Design review of a minibinder against cytochrome c6

The target is cytochrome c6 from Alphaproteobacteria: MQEIAGTRIAATTTWIAVSILLSSPSVADHELLERDLKDGQALYKEHCASCHGSNLEGQDNWRSPNSDGTLPAPPHDETGHTWHHDNQLLFDYTKLGGSRALAAIGVQDFNSGMPAFDDILSDDDVWNILAFIRSTWPERVQKIQASRNPPHQ

The starting design is a minibinder of 93 residues: NDLSEEDKKENKKFENQIKEVQKYADDKKPDKVLKEMKKIAKSGEELTDSQTLLLYLITRKYYDKNKDKMTKKQRESFKKLLMQITDLLAYAS

In silico complex, binder last:
């Protein structure tokens, strides 16, 4: 009776615990997972749609500055540039408004028409809005935006 | 918590692009610095927000340090570039 030496079995078993630690707890995109999309949609309609459109279409000529130097509200659908950004920037931009959010990371002299919502929207409200917006995009675009988020706590 | 293999490749590409910019800055070649920074910004939708911010900060520092040695045309080009990089961070107006 020839017994197959199980030295490979012991090595494989040892590394399973390490693989679980490296592959499971790191969640790069946790803020937008399992969000209340119906609440996000209602909040978007109430607070965002007047500028960004009921169908997330944005304003006409949104890549061209207004006469005061601000940009029109861009689309929040896949034709805009919302999906280019990580969750933290989208969140901070919404809470603080465009000018304060960029100043907080060292970008000066940006003139934004996007107001702050920190006085009227909770953190969970903002996450629900952003999750709703993302849920409207094609699956490929959703995966691209999710990949923009580095692993974090 | 290591970065994904795709993220590591993107970070390495950006790092190499920044090293090339630094080479031209060390060689005191502002037109080549501008050209390389413009090339990075042209594909700016592929940059992360952290990379875009780093590009902004490096460009601003280089401009502030060297503007007195630049021509008027070079200064205007760097100011326009800084606005273009800033626009990559703006997602709503």
């Amino acid at each position: 009776m020839q017994e197959i030496a199980g030295t490979r079995i012991a090595a494989t078993t040892t590394w399973i615990a390490v693989s679980i630690l490296l592959s499971s707890p790191s969640v790069a995109d946790h803020e937008l997972l399992e969000r209340d999309l119906k609440d996000g949609q209602a909040l978007y309609k109430e607070h965002c749609a007047s500028c960004h459109g009921s169908n997330l279409e944005g304003q006409d000529n949104w890549r061209s500055p207004n006469s005061d130097g601000t940009l029109p509200a861009p689309p929040h659908d896949e034709t805009g540039h919302t999906w280019h950004h990580d969750n933290q920037l989208l969140f901070d931009y919404t809470k603080l408004g465009g000018s304060r959010a960029l100043a907080a990371i060292g970008v000066q002299d940006f003139n934004s028409g996007m107001p702050a919502f920190d006085d009227i929207l909770s953190d969970d409200d903002v996450w629900n809005i952003l999750a709703f917006i993302r849920s409207t995009w094609p699956e490929r675009v959703q995966k691209i935006q999710a990949s923009r988020n580095p692993p974090h706590q | 918590n290591d970065l994904s293999e795709e993220d590591k490749k993107e970070n390495k590409k950006f790092e190499n692009q920044i090293k090339e910019v630094q080479k031209y800055a060390d060689d005191k070649k502002p037109d080549k610095v501008l050209k390389e920074m413009k090339k990075i910004a042209k594909s700016g939708e592929e940059l992360t927000d952290s990379q875009t911010l780093l590009l902004y900060l490096i460009t601003r520092k280089y401009y502030d340090k060297n503007k007195d040695k630049m021509t008027k045309k070079q200064r205007e080009s760097f100011k326009k570039l800084l606005m273009q990089i800033t626009d990559l961070l703006a997602y709503a107006s």

Every structure and every effect on binding described here is computed, not measured.

The first mutant changes binder Glu45 to Pro and Tyr56 to Leu, and the predicted change in binding is a large decrease. In the starting design, Glu45 sits in a loop against target His84, its backbone hydrogen-bonded to target Arg148, while Tyr56 in helix 3 rests on target Val107. Proline restricts the backbone and leucine has less reach than tyrosine, so either could be responsible, but the mutant has no reliable bound structure to inspect. The starting design remains the template, the best design so far and the base for further edits.

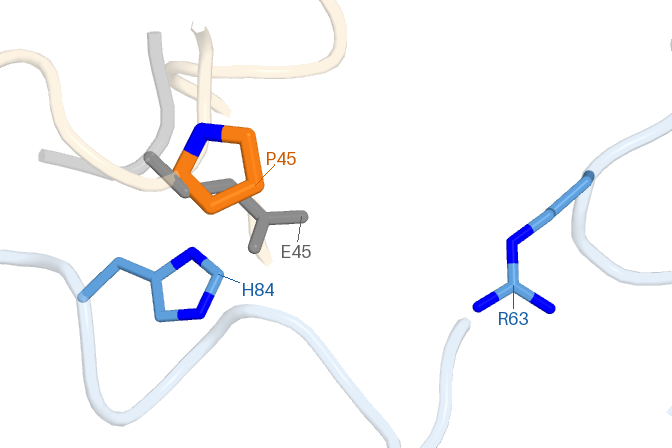
Binder Glu45 to Pro near target Arg63 and His84, with the old side chain gray, the new one orange and target residues blue. Each close-up shows one of several predicted models, with close polar atoms joined by dashes; some don't hold up in repeat predictions, and the text doesn't count them.

With Glu45 to Asp, Tyr56 to Trp, Ala92 to Ile and Ser93 to Trp, the binder's modelled grip loosens greatly. In the template's tail, Ala92 lies against target Tyr93 and Met114, and Ser93 hydrogen-bonds to the target backbone at Leu71, Pro72 and Met114. The mutant cannot be placed with confidence. Crowding at the tail is plausible, though no edit is isolated.

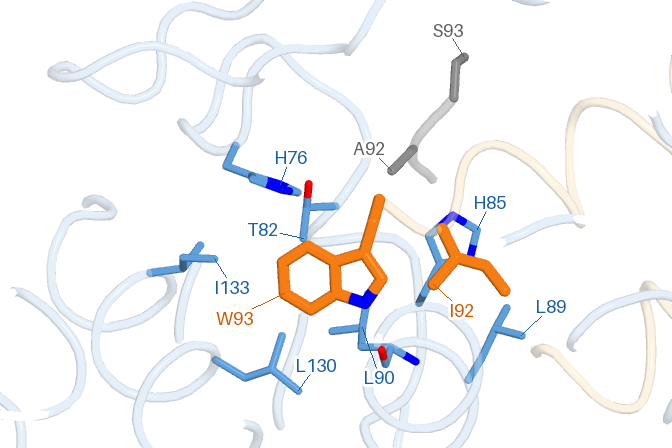
Binder Ser93 to Trp and Ala92 to Ile, laid onto the template's pose, with target His76, Thr82, His85, Leu89 and Leu90.

Relative to the template, binder Asp31 to Ile with Tyr91 to Trp raises predicted affinity. Position 31 in helix 2 has no lasting target contact in either form. Tyr91 sits among target His76, Thr82, His85, Leu90 and Tyr93. Tryptophan keeps those neighbours and adds target Leu89, while giving up hydrogen bonds to target Thr94 and the Leu90 backbone. The backbone of binder Leu88 also gains a hydrogen bond to target His85. The larger ring probably fills this partly hydrophobic pocket better, although it is not tested alone. Both edits enter the template.

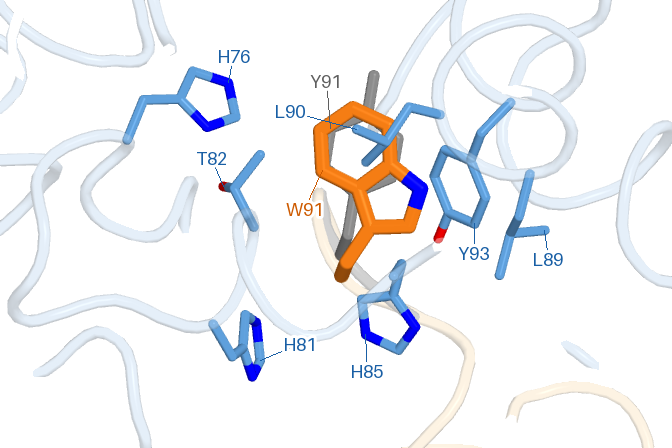
Binder Tyr91 to Trp among target His76, His81, Thr82, His85, Leu89, Leu90 and Tyr93.

For binder Lys8 to Trp, Tyr56 to Leu, Ala92 to Phe and Ser93 to Met, the computed effect is a steep fall in binding. Lys8 has no steady contact, but Tyr56 now hydrogen-bonds to the backbone of target Gln108, which a leucine side chain cannot do. The small tail residues lie close along target Ser112 to Met114, where larger ones may not fit. No dependable pose is available to confirm either explanation.

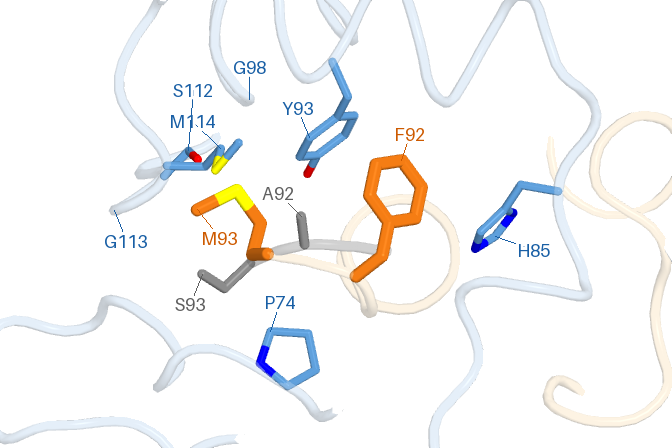
Binder Ser93 to Met and Ala92 to Phe with target Pro74, Tyr93, Ser112, Gly113 and Met114.

The predicted grip of the mutant carrying Ala90 to Trp and Trp91 to Tyr weakens sharply. In the template, binder Ala90 touches target Phe110 and Trp91 occupies its pocket; the mutant's placement is uncertain. Since tyrosine at 91 is accommodated in the starting design, bulk at 90 is the likelier cause of so large a loss.

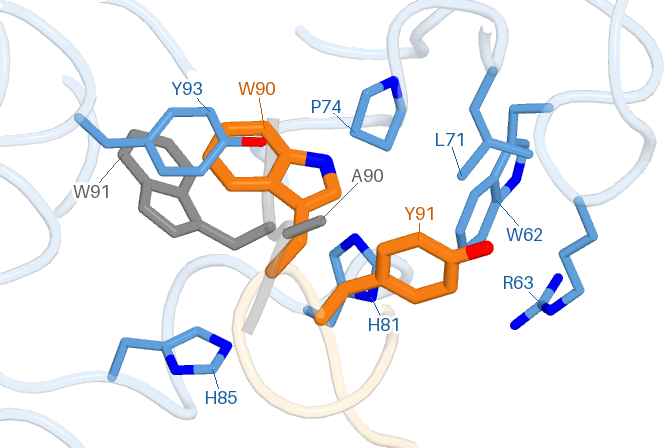
Binder Trp91 to Tyr and Ala90 to Trp, laid onto the template's pose, with target Trp62, Arg63, Leu71, Pro74, His81, His85 and Tyr93.

Against the template, binder Leu3 to Ala with Leu88 to Lys greatly lowers expected affinity. Leu3 has no stable target contact, and Leu88 in helix 4 meets target His85 only through its backbone. Those contacts do not explain the loss, and the mutant yields no trustworthy pose. The leucines may support the binder's own fold.

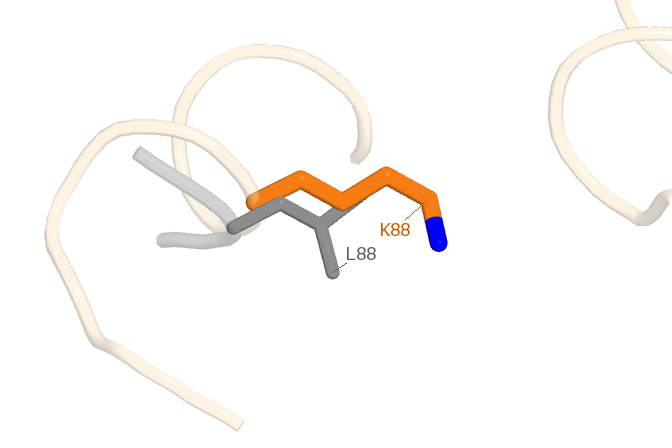
Binder Leu88 to Lys, with no target residue near enough to draw.

Binder Ser4 to Leu, Leu53 to Met, Trp91 to Ile and Ala92 to Val together give a large decrease in predicted binding. Ser4 makes no steady contact, Leu53 in helix 3 leans on target Ile105, and the other two belong to the tail. The mutant's contacts cannot be assigned. Isoleucine may underfill the aromatic pocket while valine crowds the site next to it.

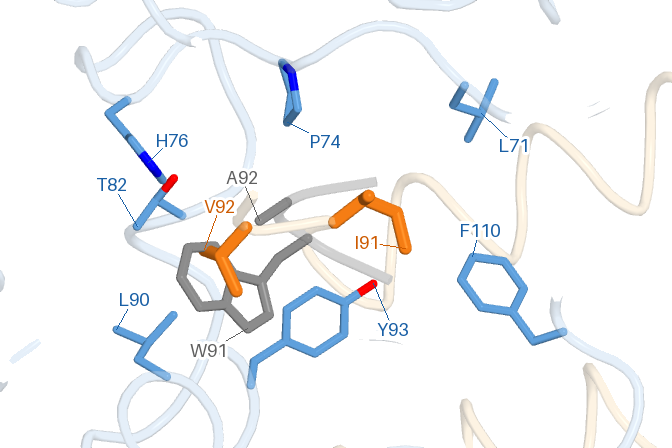
Binder Trp91 to Ile and Ala92 to Val with target Leu71, Pro74, His76, Thr82, Leu90, Tyr93 and Phe110.

With Glu6 to Asp, Ala41 to Leu, Thr48 to Tyr and Glu76 to Lys, the binder's computed grip tightens. Loop residue Thr48 only grazes target Arg148, whereas tyrosine settles against it, and the backbone of binder Glu46 gains a hydrogen bond to the same arginine. Aromatic rings pair well with arginine's flat, charged end, which may explain the gain. The other three positions have no steady target contact before or after, but could act indirectly. All four edits are carried forward.

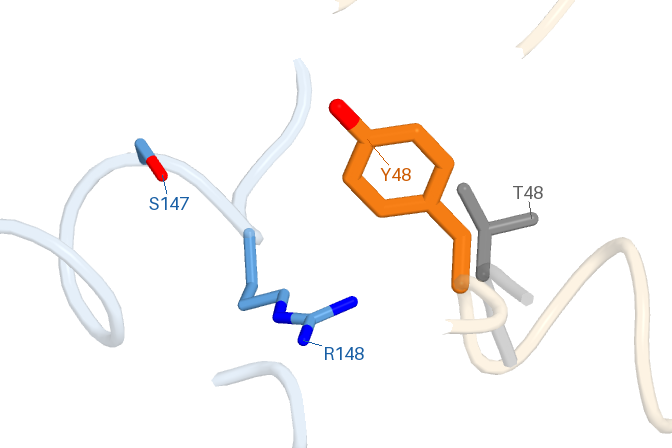
Binder Thr48 to Tyr beside target Ser147 and Arg148.

Compared with this new template, binder Leu47 to Gln, Tyr56 to Met, Thr86 to Ile and Ala90 to Ser lower predicted affinity by a wide margin. Position 47 keeps its backbone bond to target Arg148, and 86 stays against target Val107 and Phe110. Met56 still reaches target Val107 but lacks the bond to Gln108, and Ser90 keeps target Phe110 but loses Tyr93. Binder Trp91 also loses its backbone bond to target His81. New contacts, including a salt bridge from binder Asp87 to target Arg63, apparently do not make up for these losses.

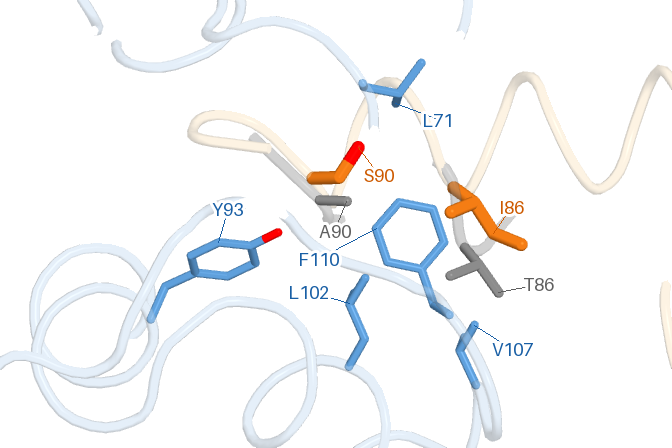
Binder Ala90 to Ser and Thr86 to Ile with target Leu71, Tyr93, Leu102, Val107 and Phe110.

For binder Leu53 to Val and Ser93 to Thr, the modelled change in binding is a decrease. Valine still meets target Ile105. Threonine adds packing against target Pro72 and Ala73, but trades hydrogen bonds with target Pro72 and Gly113 for bonds with Tyr93 and Met114, and binder Ala90 leaves target Tyr93. The extra methyl may reseat the tail, or the shorter valine may pack less well.

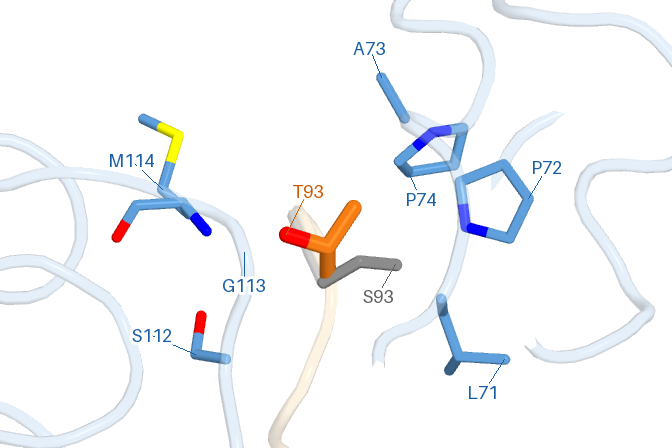
Binder Ser93 to Thr with target Leu71 through Pro74 and Ser112 through Met114.

The expected grip of the mutant with Leu47 to Tyr, Arg60 to Met, Leu89 to Phe and Ser93 to Ala loosens. Binder Tyr47 retains the backbone bond to target Arg148, and binder Phe89 extends from target Leu102 to Ile105 and Val107. However, Met60 drops arginine's contact with target Gln108, Ala93 lacks the hydroxyl that bonds to target Pro72, and binder Ala90 parts from target Tyr93. These losses seem to outweigh the added hydrophobic contact.

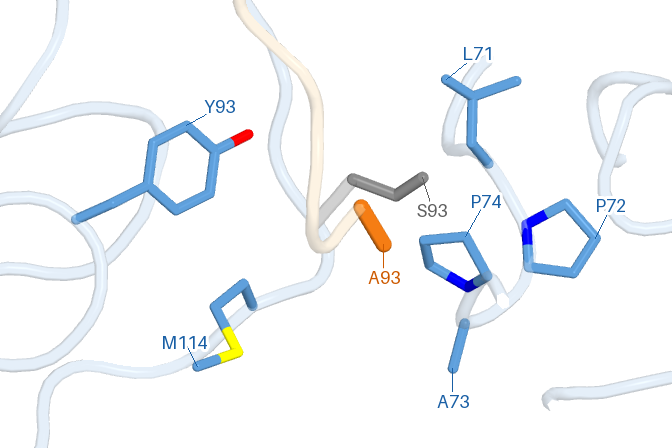
Binder Ser93 to Ala with target Leu71, Pro72, Ala73, Pro74, Tyr93 and Met114.

Binder Glu45 to Gln with Leu53 to Tyr keeps predicted affinity near the template's level. Gln45 stays on target His84 and adds a backbone bond to Arg148, while Tyr53 takes over leucine's contact with target Ile105. Binder Ser93 loses its bond to target Pro72, suggesting that this bond is not decisive alone. The edits appear tolerated, but neither is kept.

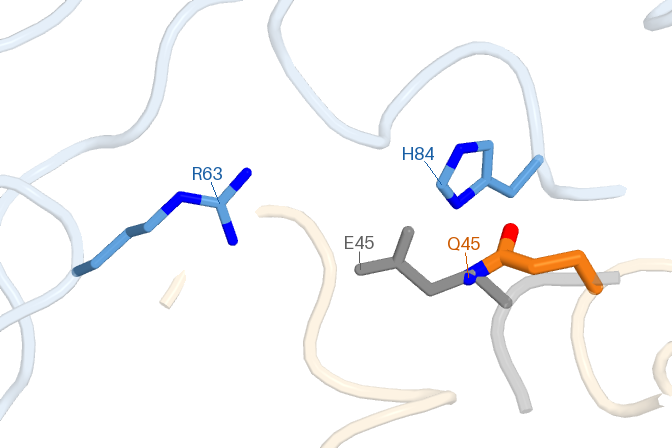
Binder Glu45 to Gln near target Arg63 and His84.

The computed result of binder Ala92 to Val and Ser93 to Gly is a large drop in binding. Valine leaves alanine's place on target Tyr93 and Met114 for Trp62, Leu71 and Pro74. Glycine loses serine's hydrogen bonds and merely brushes target His81. With only the tail edited, the loss traces to this segment, perhaps through valine's branching, glycine's flexibility or both.

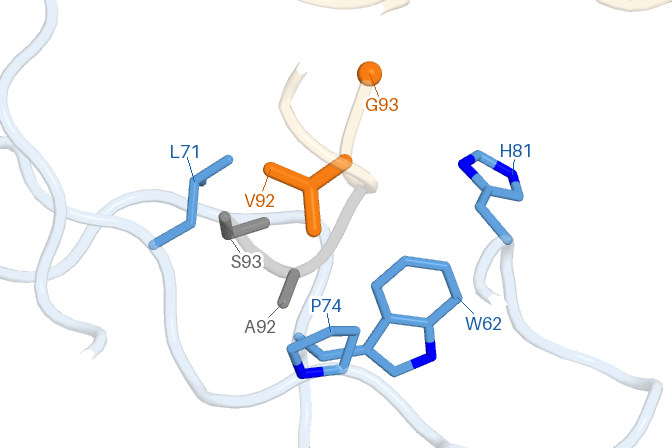
Binder Ser93 to Gly and Ala92 to Val, the template laid onto the new pose, with target Trp62, Leu71, Pro74 and His81.

With Glu45 to Asp and Asp87 to Glu, the binder's predicted grip neither tightens nor loosens appreciably. Both edits preserve charge. Asp45 keeps target His84 and adds a backbone bond to Arg148, and position 87 in helix 4 moves from skimming target Phe110 to resting on Leu71. Binder Met83 gains target Phe110 while binder Leu89 loses target Leu102, so the changes may cancel. The template stands.

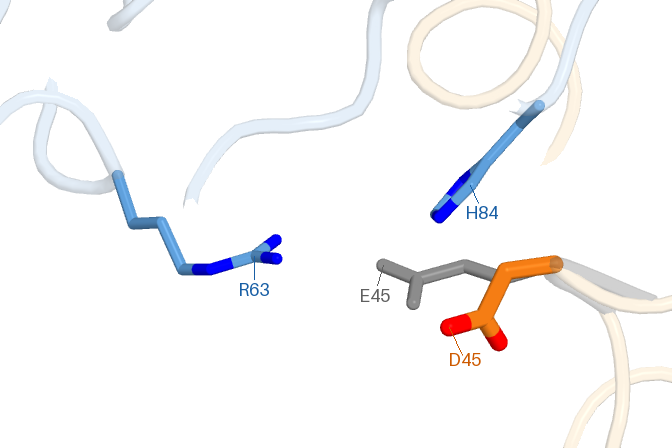
Binder Glu45 to Asp near target Arg63 and His84.

With the template as the baseline, binder Arg60 to Leu and Ala92 to His sharply lower modelled affinity. Leu60 gives up target Gln108 and scarcely reaches Gly106. His92 lies on target Leu71 and Phe110 instead of Tyr93 and Met114, and binder Glu46, Leu88 and Trp91 lose their backbone bonds to the target. As with valine, a larger side chain at 92 seems unable to use alanine's site.

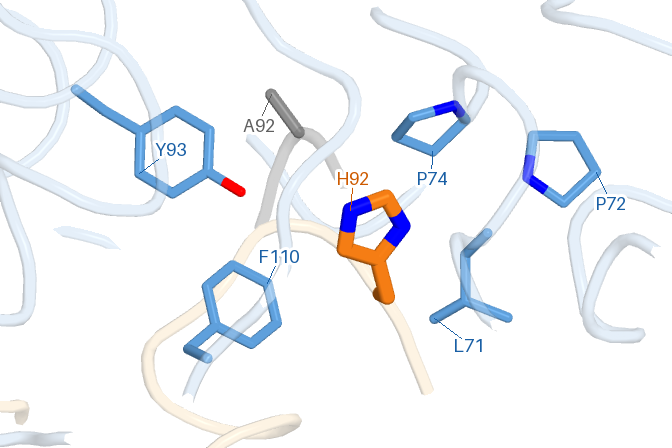
Binder Ala92 to His, the template laid onto the new pose, with target Leu71, Pro72, Pro74, Tyr93 and Phe110.

For binder Asp49 to Pro and Leu89 to Asp, predicted binding shows a large decrease. Asp49 in helix 3 hydrogen-bonds to target His85 and the Asp86 backbone, despite the like charge of Asp86, and binder Leu89 touches target Leu102. The mutant has no credible pose. Proline cannot supply aspartate's hydrogen bonds, and a carboxylate suits a leucine neighbour poorly, so either edit could account for the loss.

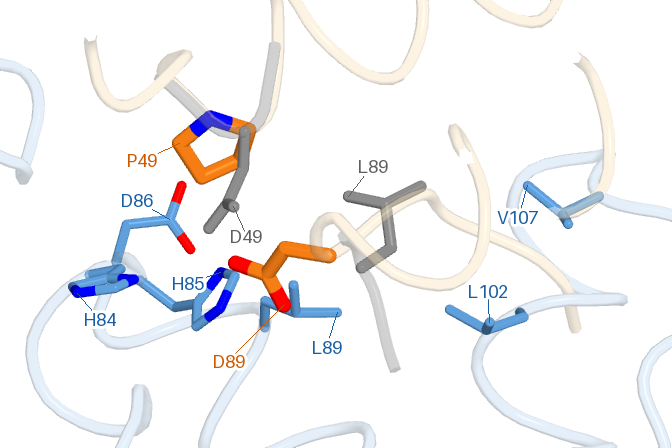
Binder Asp49 to Pro and Leu89 to Asp, laid onto the template's pose, with target His84, His85, Asp86, Leu89, Leu102 and Val107.

The computed grip of the mutant with Leu53 to Ile and Ala90 to Leu slackens greatly. Binder Ile53 remains on target Ile105, but binder Leu90 exchanges target Tyr93 for Leu102, keeping Phe110 and gaining a backbone bond to His85. The whole binder shifts, and its Glu46, Tyr56 and Leu88 lose their hydrogen bonds to the target. Extra volume at 90 probably pushes it out of position.

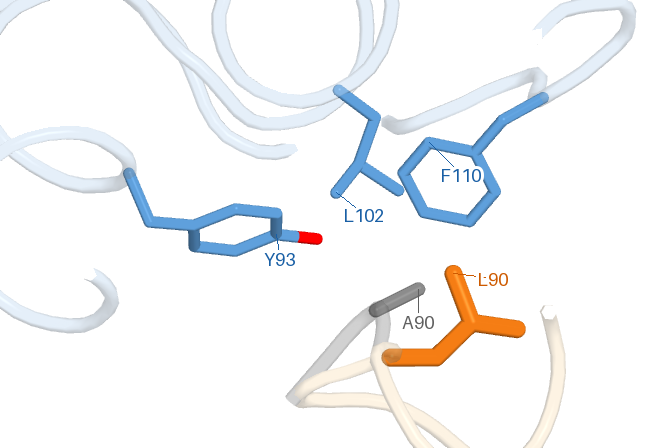
Binder Ala90 to Leu with target Tyr93, Leu102 and Phe110.

Relative to the template, binder Glu5 to Pro and Lys28 to Pro raise predicted affinity. These positions, in helices 1 and 2, have no steady target contact before or after. Elsewhere, binder Asp2 gains a salt bridge to target Arg140 and binder Asp7 a hydrogen bond to target His81, while binder residues 45 to 47 lose contacts with target His84 and Arg148. The prolines may reposition the amino-terminal segment, though neither is tested alone. Both are kept.

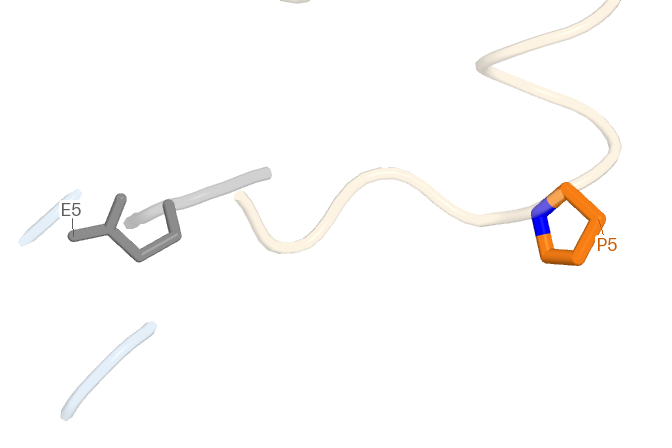
Binder Glu5 to Pro, the template laid onto the new pose, with no target residue near enough to draw.

This last mutant is the best design overall, with a confidently modelled interface and far better predicted binding than the start. It carries Glu5 to Pro, Glu6 to Asp, Lys28 to Pro, Asp31 to Ile, Ala41 to Leu, Thr48 to Tyr, Glu76 to Lys and Tyr91 to Trp.

Its sequence is: NDLSPDDKKENKKFENQIKEVQKYADDPKPIKVLKEMKKILKSGEELYDSQTLLLYLITRKYYDKNKDKMTKKQRKSFKKLLMQITDLLAWAS

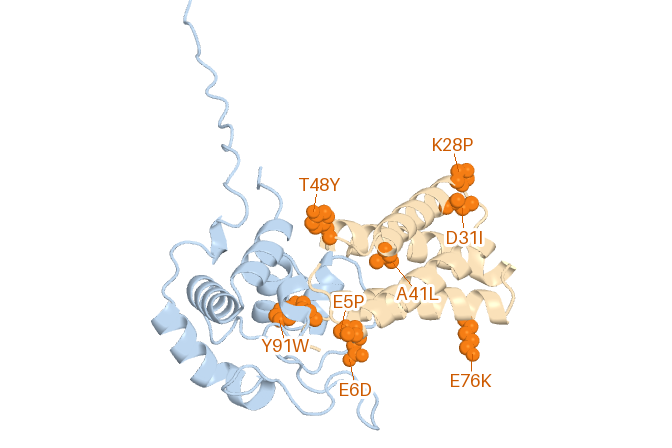
The whole final complex, target pale blue and binder pale orange, with side chains that differ from the start as orange spheres.

The predictions favor a binder tail with one large aromatic residue among small ones. Trp91 fills the pocket formed by target His76, Thr82, His85, Leu89, Leu90 and Tyr93. Alanines at 90 and 92 fit against target Tyr93, Phe110 and Met114, and Ser93 hydrogen-bonds to target Pro72, Ser112 and Gly113. Every mutant that alters 90, 92 or 93 is predicted to bind less well, though each carries more than one edit.

Beyond the tail, the predictions favor Asp49 for bonding to target His85 and Asp86, and uncharged packing from Leu53, Tyr56, Leu57 and Thr86 along target Ile105 to Phe110. The target's arginines suit acidic or aromatic partners: in the final model, binder Asp2 pairs with Arg140, Asp7 with Arg63, and Glu46 and Tyr48 with Arg148. There appears to be room for glutamine or aspartate at binder position 45, tyrosine at 53 and glutamate at 87. On the evidence of these combined edits, the changes to avoid in the binder are added bulk at 90, 92 or 93, glycine at 93, loss of the aromatic ring at 91, replacement of Tyr56, proline at 45 or 49, and charge in place of the leucines at 88 and 89.